Q: What is the target, and where is its site?

A: It is 2-keto-3-deoxy-galactonokinase, a sugar-acid kinase from Rhodobacterales. The site spreads over helices, strands and loops, mixing charged side chains with nonpolar patches.

Q: The target sequence is: MHETSAVRAVLADWGTSKLRMWAWSGGTEISAPVTDPRGMKFLAPADYPQVLAEGLEKLSVPPGVPVLICGMAGAAGGWQEAGYLEAPLGLAELGAGACRVDLPERDVRILPGVSTRSPTPDVMRGEETQILGLRGGAQTPLVCLPGTHSKWVALDEDRLTGFTTYMTGELFEVVSQHSILAKTLDEAWDASDFRTAVDEALADPVRVWQAFFGLRASVVLGAGQAASSRARLSGLLIGAECAAARAQHGPGKITLIAGGAMAQAYDTALRAAGFDVHLRDGEEVTRNGLIRAAQDIWRD

The starting binder, a 75-residue minibinder, is: MKNYTEQDLSEALDIAGDFFEANGLSYEDVFGNLTDEQFEEIMKKGMSEYLRRSPYFLKEEADKAVEVLRQYFKE

How are its variants judged?

A: Each design is compared with its parent, the best design so far. All structures and outcomes are computed predictions, and none is measured.

Q: What verdict would you give Leu13→Phe for binding the target?

A: Neutral; predicted binding is flat. In the binder's first helix, Leu13 rests against the target's Lys18 and Pro37. Phenylalanine keeps both and also reaches Thr35 and Asp36. There seems to be room for a larger nonpolar group, but no reward for it, so the parent stays.

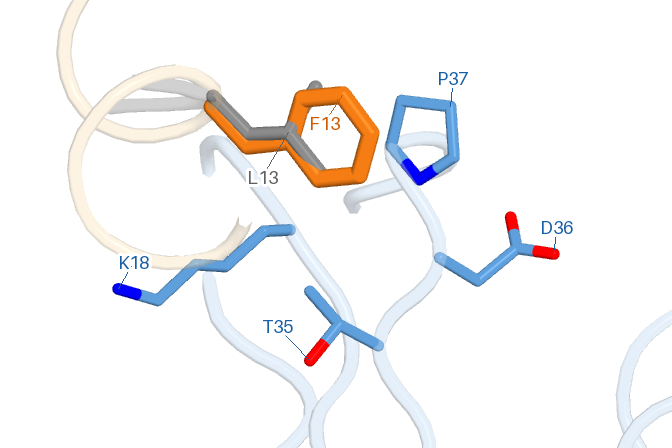
Leu13→Phe near the target's Lys18, Thr35, Asp36 and Pro37, with the old side chain gray, the new one orange and target residues blue. Each close-up shows one of several predicted models, with close polar atoms joined by dashes; a bond that most other predictions lack is treated as absent in the text.

Q: Does Glu6→Leu with Tyr72→Val reduce binding?

A: Yes, predicted binding falls sharply, and the pair is dropped. Glu6, in the first helix, hydrogen-bonds to the target's Thr35, including its backbone, while Tyr72, in the fourth, lies against the target's Pro37. Leucine cannot make those bonds, and valine has much less reach than tyrosine. The variant has no reliable placement on the target, and either substitution could be responsible.

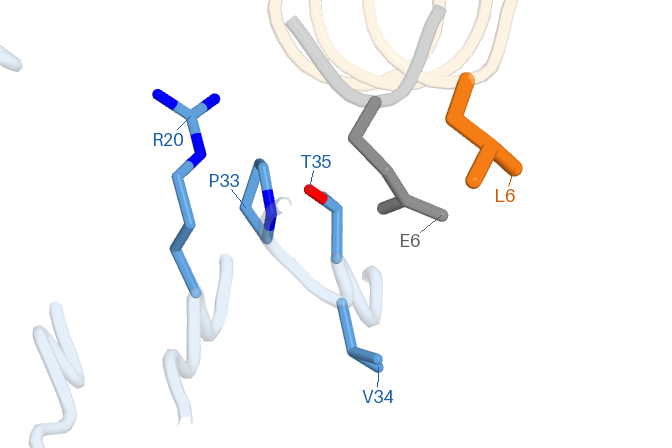
Glu6→Leu with the target's Arg20, Pro33, Val34 and Thr35.

Q: Is the Ser54→Asp variant worth pursuing for binding?

A: No, it is predicted to bind worse. This binder loop residue keeps its backbone hydrogen bond to the target's Arg230, but its neighbours lose theirs: Pro55 to the target's Ser234, and Tyr56 to Arg230. The binder's Phe31 also leaves Pro37. Despite some new packing elsewhere, the larger, charged side chain may unsettle a loop that binds through its backbone.

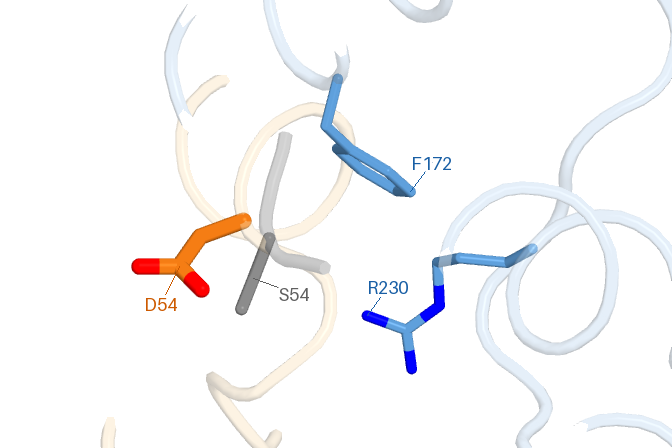
Ser54→Asp with the target's Phe172 and Arg230.

Q: After Tyr72→Asp, does binding go down?

A: Yes, it is predicted to go down steeply, leaving no dependable bound structure. A short, charged side chain replaces the aromatic ring that covers the target's Pro37. This substitution comes alone, so position 72 itself matters, perhaps for that nonpolar contact, perhaps also for the binder's own fold. Tyrosine stays.

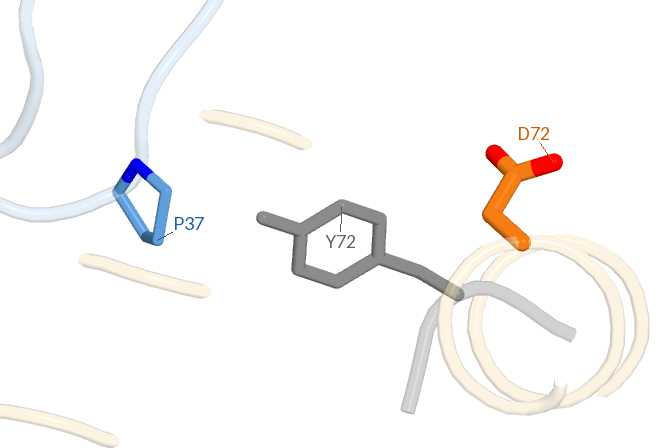
Tyr72→Asp near the target's Pro37, with the variant laid onto the earlier design's pose.

Q: Does Gln7→Leu with Arg53→Met disrupt association with the target?

A: No, predicted association is essentially unaffected, and the parent stands. Either residue at binder position 7 only grazes the target's Arg20 and Glu283. In the third helix, Met53 gives up arginine's salt bridge to the target's Glu173 but still lies against Gln177. Elsewhere, binder Arg52 and Tyr56 pick up the target's Leu185 and Ile238, respectively, while Phe31 leaves Pro37. The salt bridge looks dispensable, though these gains could mask its loss.

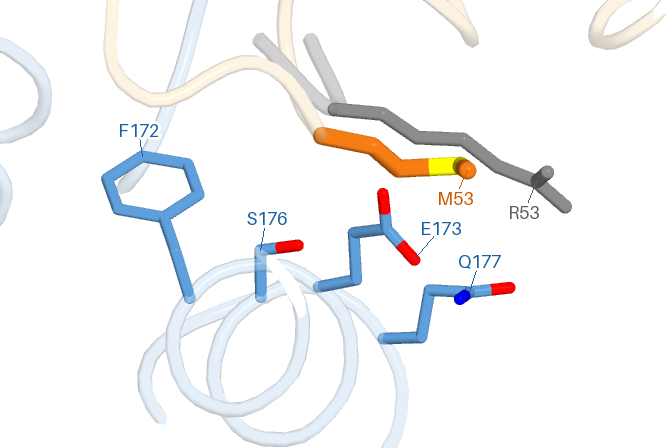
Arg53→Met with the target's Phe172, Glu173, Ser176 and Gln177.

Q: Would Ser10→Leu with Arg53→Lys bind better or worse than the parent?

A: Far worse by prediction, with no trustworthy pose. Ser10, in the first helix, hydrogen-bonds to the target's Lys18 and fits against Lys18 and Arg20. Leucine adds bulk there and removes the hydroxyl. Lys53 keeps the charge that pairs with the target's Glu173. Since methionine is tolerated at 53, Leu10 is the likelier cause, but the pair cannot prove it.

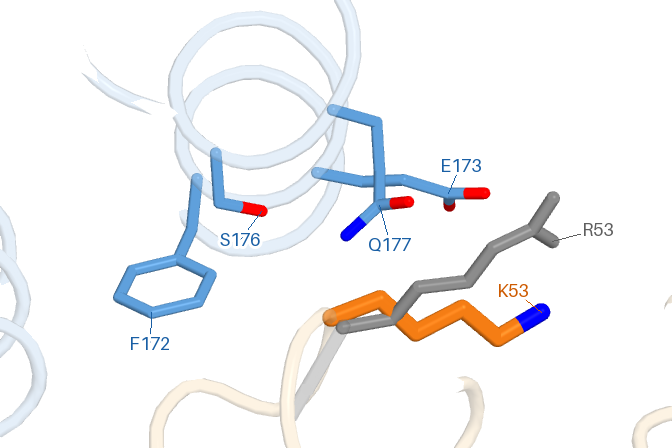
Arg53→Lys with the target's Phe172, Glu173, Ser176 and Gln177.

Q: What is the verdict on Ser10→Asp?

A: Unfavourable; predicted binding goes down. Aspartate trades serine's hydrogen bond for salt bridges with the target's Lys18 and Arg20, but also sits near its negatively charged Glu283. Repulsion and the cost of stripping water from a charge may outweigh the new pairings. Both designs that alter position 10 suggest it suits a small, uncharged residue, and serine remains.

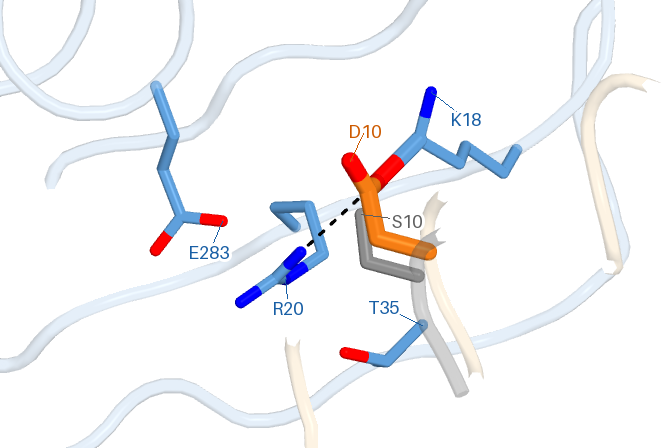
Ser10→Asp with the target's Lys18, Arg20, Thr35 and Glu283.

Q: Does Asp14→Ile with Tyr72→Arg reduce binding?

A: Yes, the predicted loss is large, and the binder finds no convincing position. Isoleucine cannot keep the salt bridge from Asp14, in the first helix, to the target's Lys18. Arginine replaces the ring over Pro37 with a flexible, charged chain. Changing Tyr72 can be damaging by itself, so this discarded pair says little about Asp14.

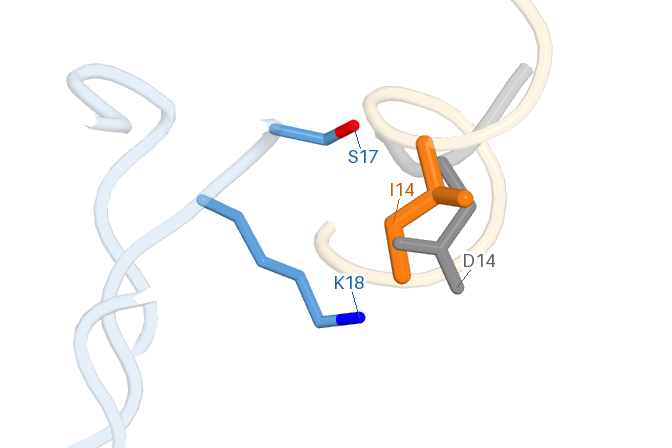
Asp14→Ile near the target's Ser17 and Lys18, with the variant laid onto the earlier design's pose.

Q: Is Glu49→Arg worth pursuing?

A: Not for binding, which is predicted to stay about the same. Glu49, in the binder's third helix, only brushes the target's Gln177, and arginine makes no lasting contact. New contacts elsewhere, including a hydrogen bond from binder Gln7 to the target's Arg20, bring no clear gain. The position seems too peripheral for its charge to matter.

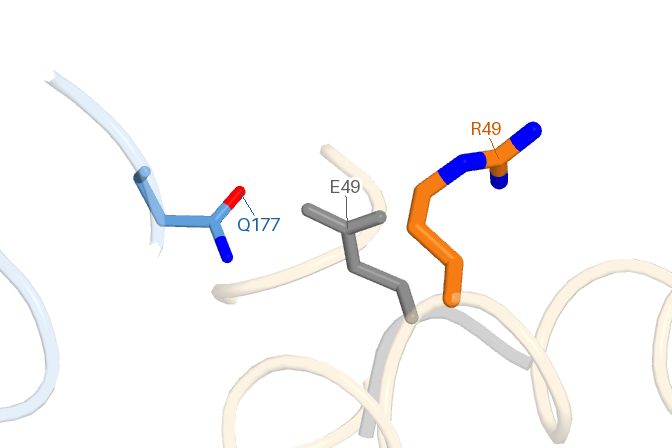
Glu49→Arg with the target's Gln177.

Q: After Glu6→Lys with Glu61→Asp, does binding go down?

A: Yes, predicted binding drops heavily and the pose becomes uncertain, so neither is kept. Lysine reverses the charge at position 6 and cannot accept hydrogen bonds from the target's Thr35 as glutamate can. Glu61, in the fourth helix, bonds to the backbone of the target's Ala261, which the shorter aspartate may not reach. Their separate effects are unknown.

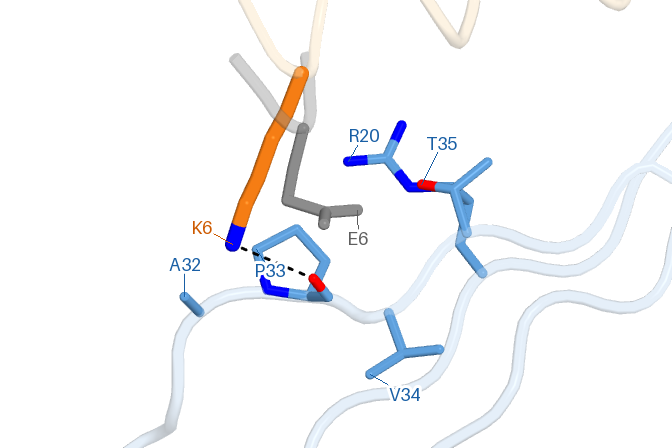
Glu6→Lys with the target's Arg20, Ala32, Pro33, Val34 and Thr35.

Q: Does Arg52→Lys disrupt association?

A: No, it is predicted to promote association, and this design becomes the parent. Arg52, in the third helix, has only glancing contact with the target's Phe172, Ser176, Gln177 and Arg230. Lysine instead settles against Asp186 and Glu187 in a target loop. That acidic patch plausibly suits its positive charge, although no salt bridge appears.

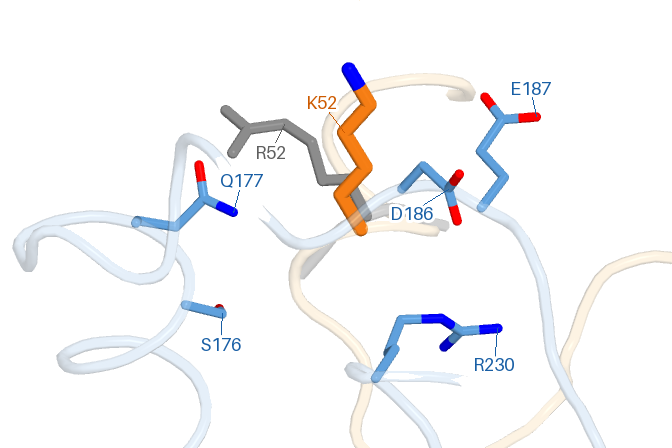
Arg52→Lys with the target's Ser176, Gln177, Asp186, Glu187 and Arg230.

Q: Would Gly17→Ala with Leu58→Met bind better or worse than this parent?

A: Better, by prediction, and both are carried forward. In the first helix, Gly17's backbone hydrogen bond to the target's Lys41 gives way to alanine packing against the target's Ser17. Binder Asp14 gains packing on Lys18, though binder Glu21 comes near the like-charged Glu173. Met58, in the fourth helix, only skims the target's Ala261, as leucine does. Alanine may fill a small gap and steady the helix, but neither substitution is tested alone.

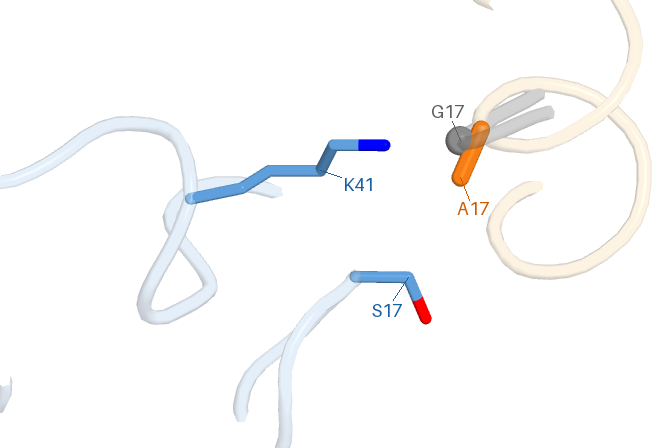
Gly17→Ala with the target's Ser17 and Lys41.

Q: What verdict would you give Leu13→Lys?

A: Strongly unfavourable; predicted binding goes far down, and leucine stays. Lysine loses leucine's contacts with the target's Lys18 and Pro37 and holds no others. Along the same helix, Glu6 lets go of the target's Pro33 and Thr35, and Leu9 of Thr35. With phenylalanine tolerated here, the likely problem is a positive charge in a nonpolar contact beside Lys18.

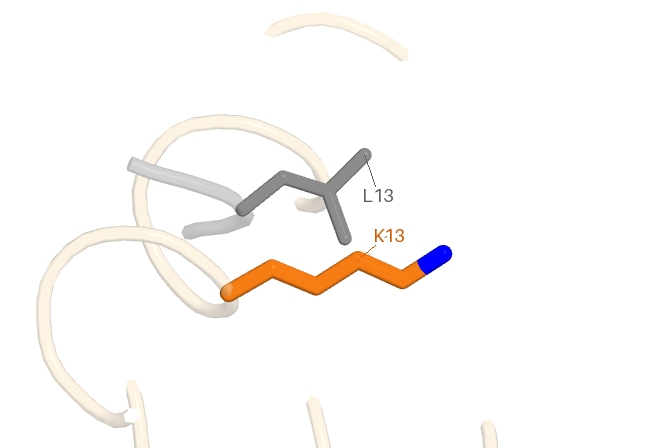
Leu13→Lys, with the old binder laid onto the new pose and no target residue close enough to be drawn.

Q: Does Phe20→Leu with Phe57→Pro reduce binding?

A: No, it increases predicted binding, and both are kept. In this parent, the first helix's Phe20 has no consistent target contact, whereas leucine nestles against the target's Phe42. In the binder's loop, Pro57 retains phenylalanine's contact with the target's Trp189 and adds Ala261, while neighbouring Tyr56 gains the target's Tyr266. Smaller nonpolar groups may fit better, and proline may stiffen the loop, but the credit cannot be divided.

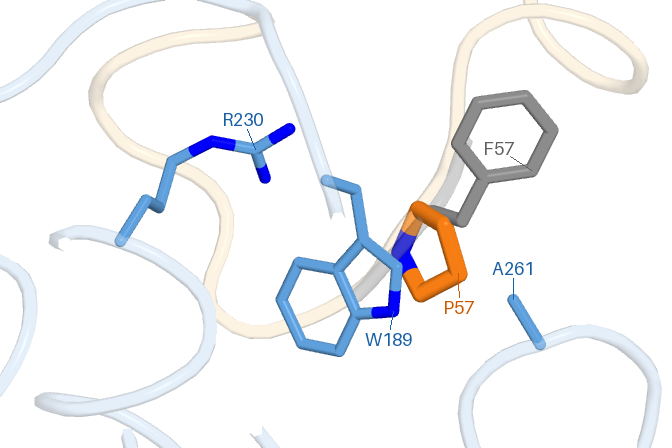
Phe57→Pro with the target's Trp189, Arg230 and Ala261.

Q: Which design is best overall?

A: The one carrying Gly17→Ala, Phe20→Leu, Arg52→Lys, Phe57→Pro and Leu58→Met. It is predicted to bind far better than the start, with a confidently modelled interface.

Its sequence is: MKNYTEQDLSEALDIAADFLEANGLSYEDVFGNLTDEQFEEIMKKGMSEYLKRSPYPMKEEADKAVEVLRQYFKE

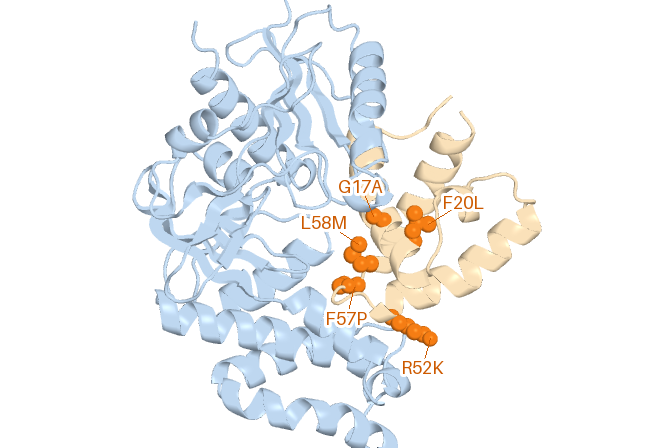
The whole final complex, with the target pale blue, the binder pale orange and the side chains that differ from the start as orange spheres.

Q: What does this target want from a binder?

A: The predictions favor two areas of contact. In one, the binder has a leucine or phenylalanine at 13 and tyrosine at 72 against the target's Pro37, and a small polar Ser10 beside Lys18. Ala17 and Leu20 fit against the target's Ser17 and Phe42, though each arrives in a pair.

In the other, the binder's Ser54, Pro55 and Tyr56 offer backbone hydrogen bonds to the target's Arg230 and Ser234. Tyr56 and Pro57 supply rings to the surface around the target's Ala261 and Trp189, and Lys52 lies by its acidic loop.

The acidic Glu6, Asp14 and Glu61 bond to the target's Thr35, Lys18 and Ala261, respectively, and are prudent to keep, although none is changed alone. Binder positions 7, 49 and 53 look more permissive. The predictions argue against aspartate at 10, 54 or 72, lysine at 13, and giving up the ring at 72, even where a new salt bridge is on offer, as at 10.